The target was a bacterial protein containing a GIY-YIG domain, a compact fold best known from nucleases. Its site combined an exposed strand with neighboring helices and loops, where aromatic side chains sat among charged ones. Nothing was tested at the bench: all the structures and all the effects on binding came from computation.

The target's sequence was: MLIKHGYVYILANVYNTVLYIGVTSNLIKRIWEHKNSYVEGFTKKYNLHKLVYFETFENIEEAIIREKYLKGKNRNFKQKLIEKTNPHYNDLYNNIL

The starting design, a 63-residue minibinder, was: MRIRISGRTARRIAREDLRRFRAEGGKVRDPDDAFTIAQLAERYLARNGLNPRDYEIDLDYDD

The binder laid its second helix across the site, while its Ile57 and Leu59 formed backbone hydrogen bonds along the target's strand at Thr17 and Leu19. Each step mutated the binder and was compared with the reference, meaning the best design so far.

The first step was Phe35Leu/Asp60Glu. Phe35 had rested against target Tyr20, His34 and His49, and Asp60 had bonded to the backbone of target Ile21 and formed a salt bridge with Lys71. Predicted affinity fell. The variant could not be placed reliably on the target, so neither mutation could be blamed individually.

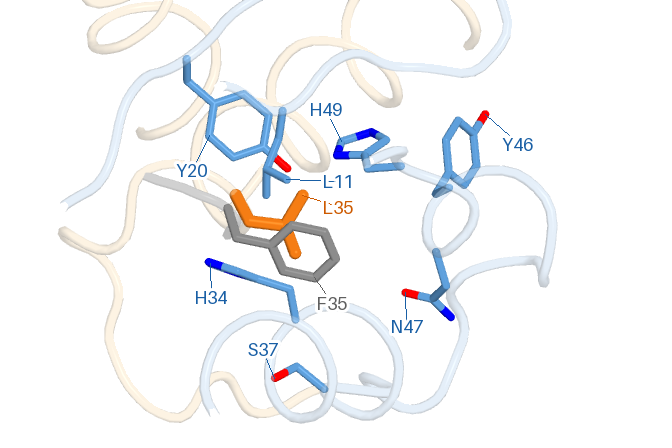
Phe35Leu is laid onto the earlier pose, with the old side chain gray, the new one orange, and target residues including Tyr20, His34 and His49 blue. In every panel, a dashed line is a polar contact in that particular model; some don't hold up in repeat predictions, and the text doesn't count them.

Next came Phe21Tyr/Gln39Trp/Glu42Gly. Phe21 had touched target Val39 and Glu40, Gln39 had met target Phe42 and Asn47, and Glu42 had hydrogen-bonded to target Asn13 and His49. The calculation disfavored the combination, again without settling on a pose. Exchanging two hydrogen-bonding side chains for a bulky ring and a glycine may have unsettled the helix.

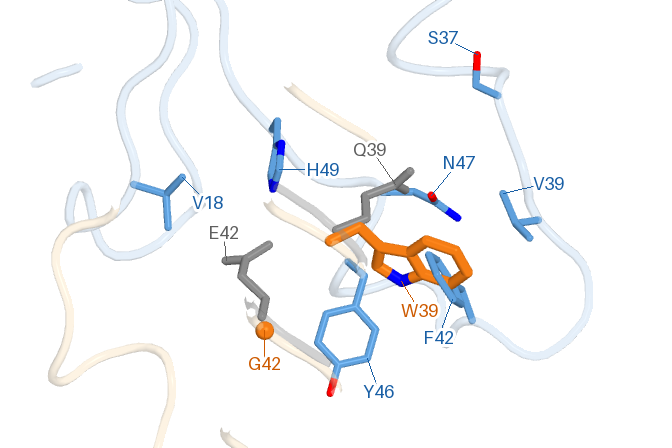
Gln39Trp/Glu42Gly is overlaid on the earlier pose near target Val18, Phe42, Asn47 and His49.

Phe35Asn/Ala46Glu replaced the ring beside target Tyr20 and His34, along with an alanine that had no lasting contact. Computed binding went up sharply, and this became the reference. Asn35 hydrogen-bonded to the backbone of target Leu48, while Glu46 formed a salt bridge with target Lys45 and a hydrogen bond with Tyr46. Binder Asp33 lost its bridge to target Arg30. The new polar links probably anchored the helix, though their shares could not be separated.

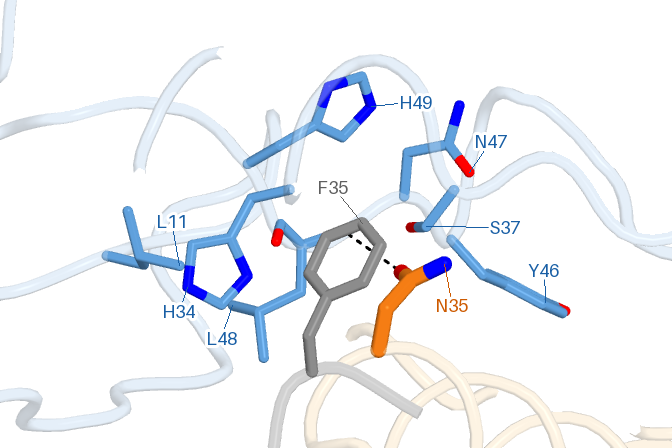
Phe35Asn is shown with target His34, Asn47, Leu48 and His49.

Glu56Gln took the charge from a strand residue that had formed a salt bridge with target Arg75. It was predicted to weaken binding. The glutamine still lay against Arg75 and found a hydrogen bond to target Gln79, which apparently did not repay the lost bridge in this design.

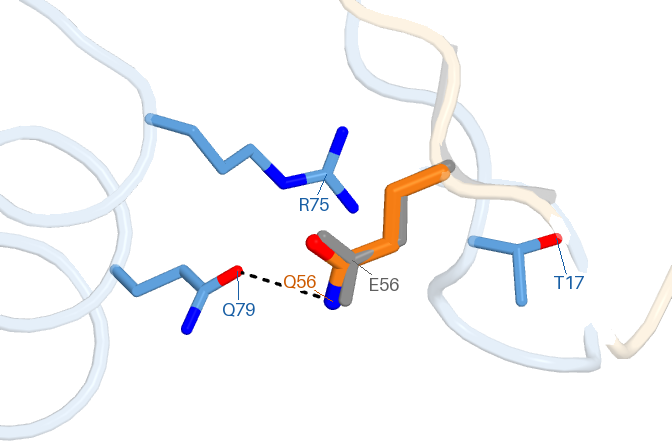
Glu56Gln appears beside target Thr17, Arg75 and Gln79.

Ala38Met/Glu46Asp/Asp60Trp altered the alanine against target Leu48, the glutamate reaching target Lys45 and Tyr46, and the aspartate paired with target Lys71. Predicted affinity fell steeply, and no dependable pose emerged. Crowding, shorter reach or lost charge could each have contributed.

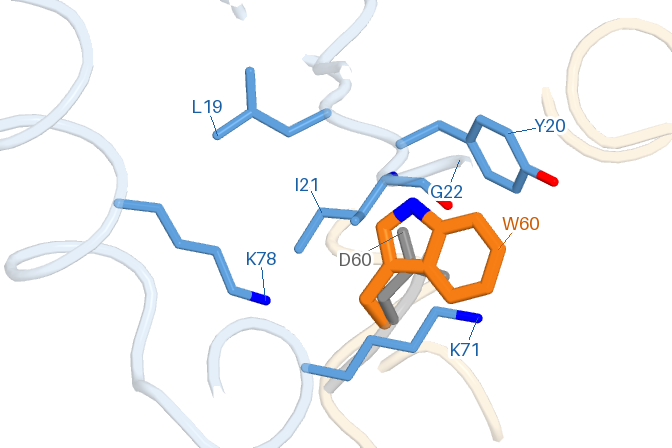
Asp60Trp is superimposed on the earlier pose near target Tyr20, Ile21 and Lys71.

Arg43Ala trimmed a long side chain that had lain on target Phe42. The calculation strongly disfavored it. Alanine still touched Phe42, so the contacts alone did not explain the drop, although a methyl group would cover much less of the ring.

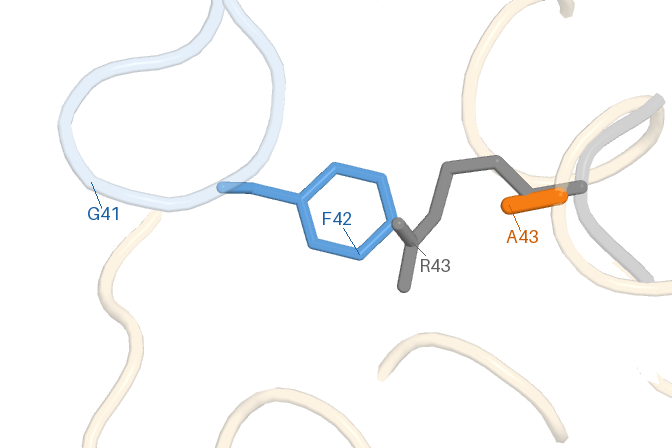
Arg43Ala is drawn next to target Gly41 and Phe42.

Glu42Leu changed a glutamate that by now simply leaned on target Tyr46. This mutation was predicted to strengthen binding and was kept. Leucine reached both Val18 and Tyr46 of the target, and binder Arg43 also settled against that tyrosine. A hydrocarbon probably suited this greasy patch better than a carboxylate, which is costly to strip of water.

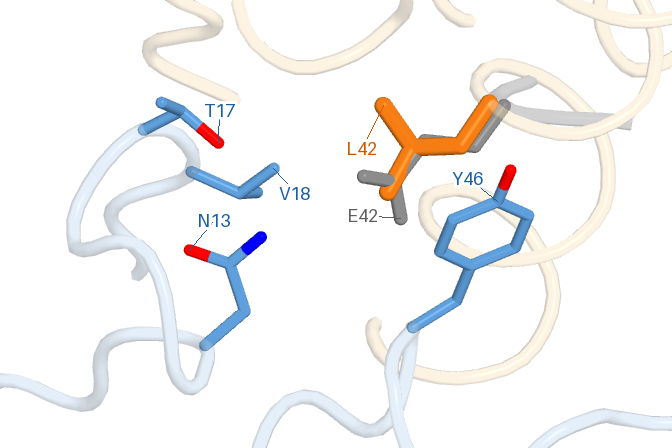
Glu42Leu is shown among target Asn13, Val18 and Tyr46.

In Lys27Leu/Glu46Gln/Asp58Ser, the lysine had grazed target Val39, the glutamate had hydrogen-bonded to target Tyr46, and the aspartate had paired with target Lys78. Computed binding went down a long way. Leu27 remained peripheral, Gln46 only brushed the tyrosine, and Ser58 made a hydrogen bond to target Arg75 in place of the salt bridge. Removing two acids that faced lysine-bearing parts of the target was a plausible cause.

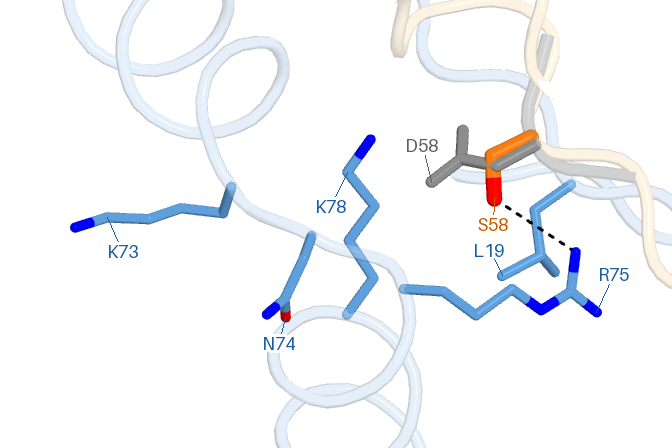
Asp58Ser appears with target Lys73, Arg75 and Lys78.

Tyr55Thr replaced a strand residue that had hardly reached target Thr17. Predicted affinity rose, giving a new reference. Threonine made no closer contact, but binder Pro52 gained contacts with target Tyr15 and the backbone of Thr17, while a few others lapsed. The benefit may have been indirect, since threonine's branched side chain suits a strand.

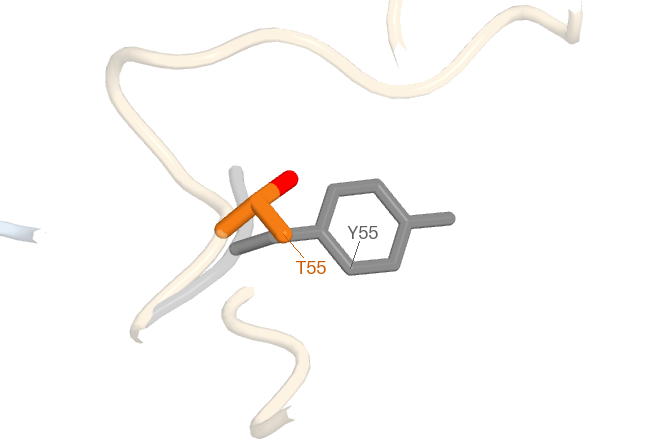
Tyr55Thr is shown with no target residue near enough to draw.

Then came Arg2Met/Thr36Arg, where the arginine had skimmed target Thr17 and the threonine had sat on target Phe42. The pair was predicted to weaken binding greatly. Met2 found no stable partner, and Arg36 lay on target Val39 instead. Binder Phe21 lost target Gly41 and Phe42, and binder Gln39 lost its bond to the backbone of target Thr43, suggesting that the longer side chain had disturbed the fit.

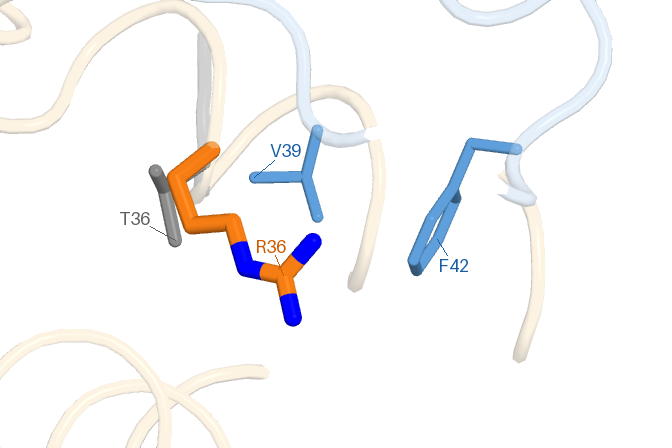
Thr36Arg is drawn beside target Val39 and Phe42.

Lys27Val/Thr36Leu revisited that threonine on target Phe42, together with the lysine at the edge of target Val39. Here too, computed binding went down markedly. Val27 lost touch, Leu36 moved to target Val39, and binder Gln39 again gave up its bond to target Thr43. Two chemically different replacements thus hinted at limited room at binder position 36, though neither was tested alone.

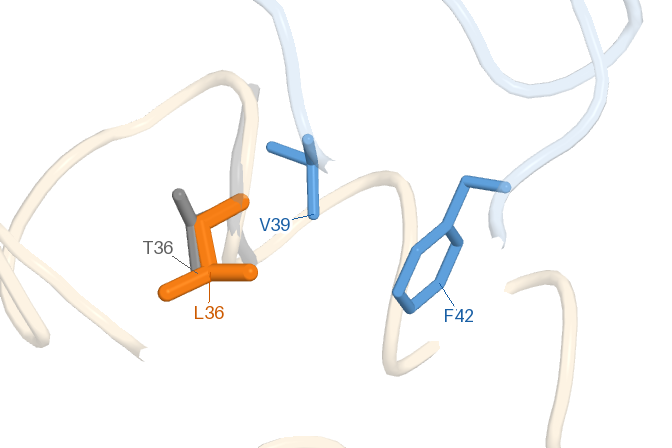
Thr36Leu is shown with target Val39 and Phe42.

Phe21Glu/Thr55Ser changed the ring covering target Val39, Gly41 and Phe42, and the threonine just within reach of target Thr17. The result was a large fall in predicted affinity. Glu21 held no lasting contact, while Ser55 stayed marginal. Lost hydrophobic cover was the likelier explanation, but serine may also have loosened the strand.

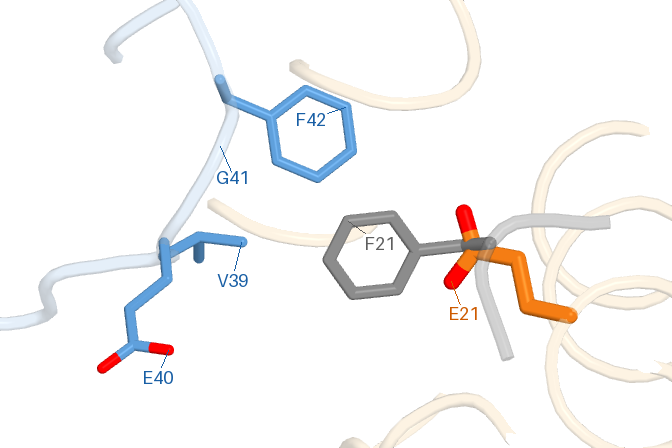
Phe21Glu appears against the target's loop from Val39 to Phe42.

Gln39Phe replaced a residue that had lain against target Phe42 and Tyr46 and hydrogen-bonded to Asn47 and the backbone of Thr43. It was heavily disfavored by the calculation. The ring touched target Val39 and Tyr46 but made neither hydrogen bond, and binder Phe21 and Thr36 came away from target Phe42. Despite its aromatic surroundings, this position seemed to need a slim polar side chain.

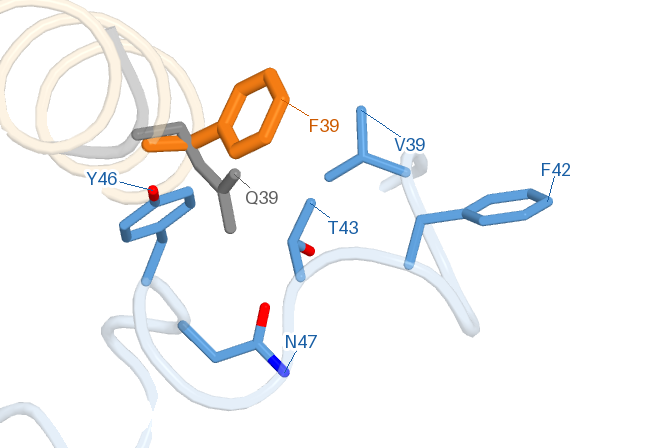
Gln39Phe is drawn among target Val39, Phe42, Thr43, Tyr46 and Asn47.

Gln39Tyr/Arg43Trp/Arg53Val changed the same hydrogen-bonding glutamine, plus the arginines resting on target Tyr46 and Tyr15, respectively. Computed binding went down. Yet Tyr39 bonded to the backbone of target Phe42 and Thr43, Trp43 lay on target Phe42 and Tyr46, and Val53 kept target Tyr15. The bond to target Asn47 was gone, but these otherwise ample contacts offered no clear explanation.

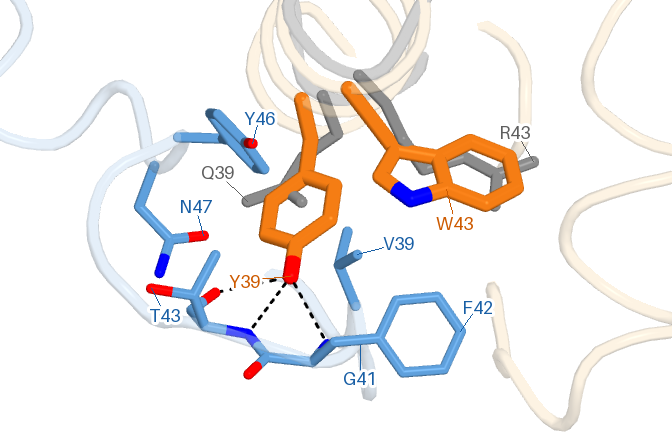
Gln39Tyr/Arg43Trp is shown near target Phe42, Thr43, Tyr46 and Asn47.

Leu42Gly removed the side chain lying on target Val18 and Tyr46. The mutation was predicted to weaken binding. Only a backbone hydrogen bond to Tyr46 took its place, and binder Arg43 left that ring. This supported a need for hydrophobic filling, although glycine also tends to destabilize helices.

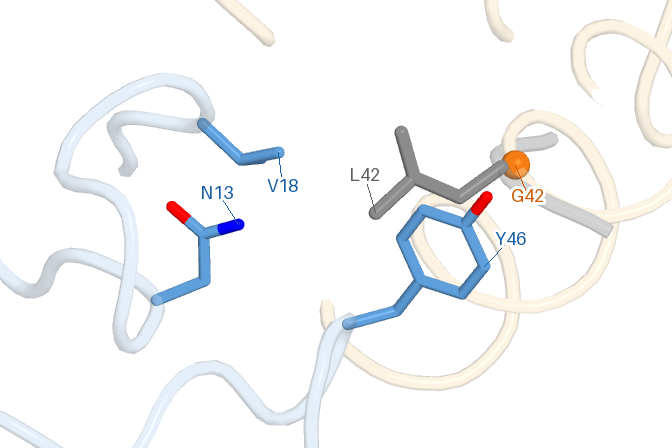
Leu42Gly appears with target Asn13, Val18 and Tyr46.

With Arg53Met, a loop arginine lying on target Tyr15 gave way to an uncharged chain. Predicted affinity fell. Methionine kept the contact, while binder Glu46 lost its packing against target Tyr46. Arginine's positive, flat tip may have suited the face of Tyr15 better.

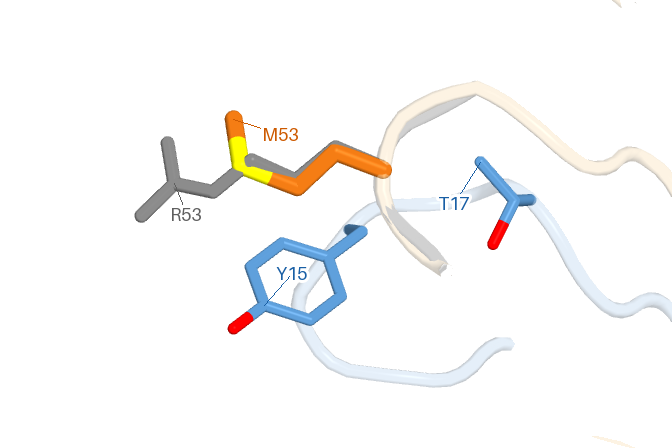
Arg53Met is drawn beside target Tyr15 and Thr17.

Arg29Lys/Glu56Gln/Tyr61Ile involved an arginine with no regular partner, the glutamate bridged to target Arg75, and a tyrosine lying along target Gly72 to Asn74. The calculation favored this trio, and all three were carried forward. Lys29 lightly touched target Asn36 to Tyr38, Gln56 lay on Arg75 without the bridge, and Ile61 grazed target Tyr20 and Lys71. Elsewhere, binder Val28 met target Val39, and binder Asp33 regained target Arg30 and bonded to His34. Since Glu56Gln had been disfavored alone, the gain probably came from its companions or the altered context.

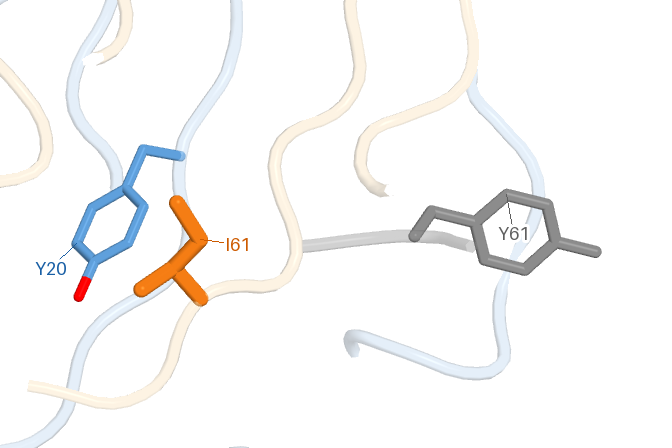
Tyr61Ile is shown near target Tyr20, with the old binder laid onto the new pose.

Asp63Asn neutralized the side chain of the binder's terminal residue, which had no persistent contact. Computed binding was essentially unchanged, and the reference stood. Asparagine hydrogen-bonded to target Tyr20 and the backbone of Val23, but binder Ile57 lost a bond to target Arg75. New bonds at a mobile chain end may be worth little.

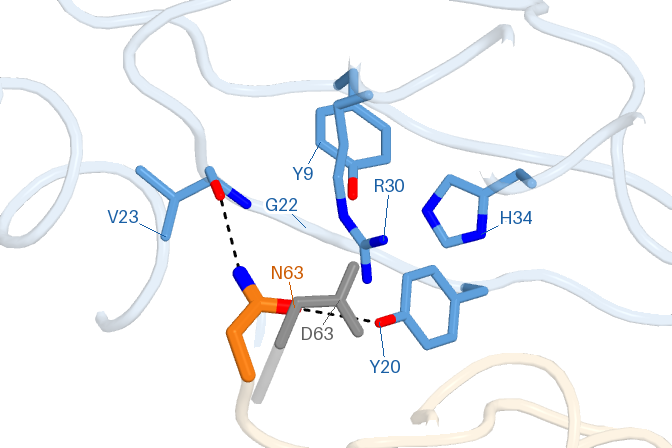
Asp63Asn appears with target Tyr20, Gly22 and Val23.

Leu42His/Arg43Tyr/Gln56Tyr changed the leucine on target Val18 and Tyr46, the arginine on target Phe42 and Tyr46, and the glutamine on target Arg75. Predicted affinity fell substantially. Tyr43 added bonds to the backbone of target Gly41 and Thr43, and Tyr56 reached target Thr17. However, His42 lost target Val18, and binder Asp33 let go of target Arg30 and His34. Those losses may have outweighed the additions.

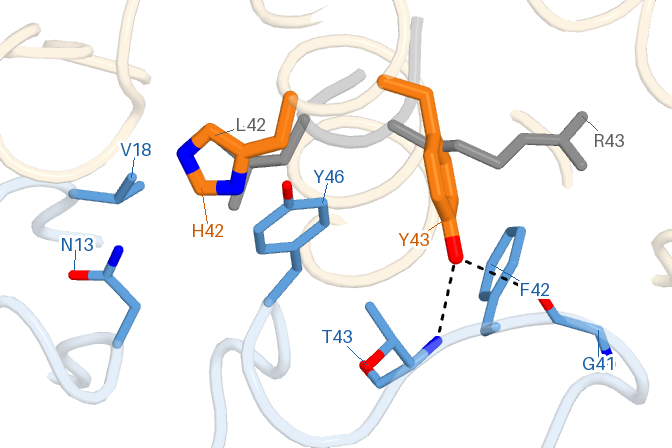
Arg43Tyr/Leu42His is drawn among target Val18, Gly41, Phe42, Thr43 and Tyr46.

The best design overall therefore carried Arg29Lys/Phe35Asn/Glu42Leu/Ala46Glu/Tyr55Thr/Glu56Gln/Tyr61Ile. It was predicted to bind far more strongly than the start, with a confidently modelled interface.

Its sequence was: MRIRISGRTARRIAREDLRRFRAEGGKVKDPDDANTIAQLALRYLERNGLNPRDTQIDLDIDD

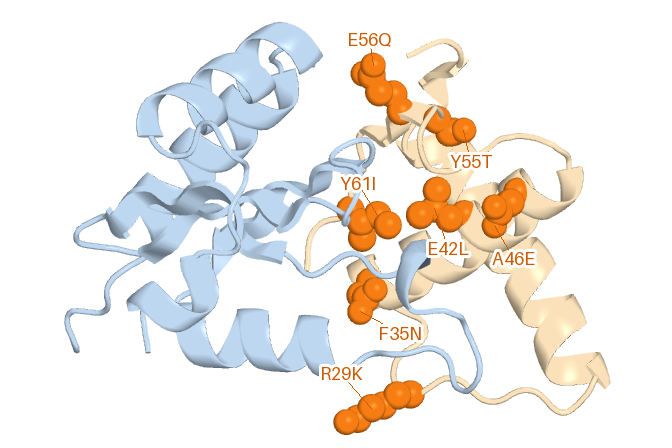
The whole final complex shows the target in pale blue, the binder in pale orange, and the side chains that differ from the start as orange spheres.

Taken together, the predictions favored a binder that paired with the target's strand through the backbone of positions 57 and 59 and covered the nearby hydrophobic surface. That meant leucine at binder position 42 for target Val18 and Tyr46, a long arginine at 43 for target Phe42 and Tyr46, and another at 53 for target Tyr15. At binder position 39, they favored a glutamine able to hydrogen-bond to target Asn47 and the loop backbone, and at 55 a threonine over tyrosine.

Less directly, since these positions changed only alongside others, they favored Phe21 over target Val39 and Phe42, Asn35 at the backbone of target Leu48, and acids at binder positions 46 and 58 facing target Lys45 and Lys78. The changes to avoid were aromatic rings at binder position 39, stripping the side chain from 42 or 43, and probably enlarging 36 or removing acids that faced the target's positive charges.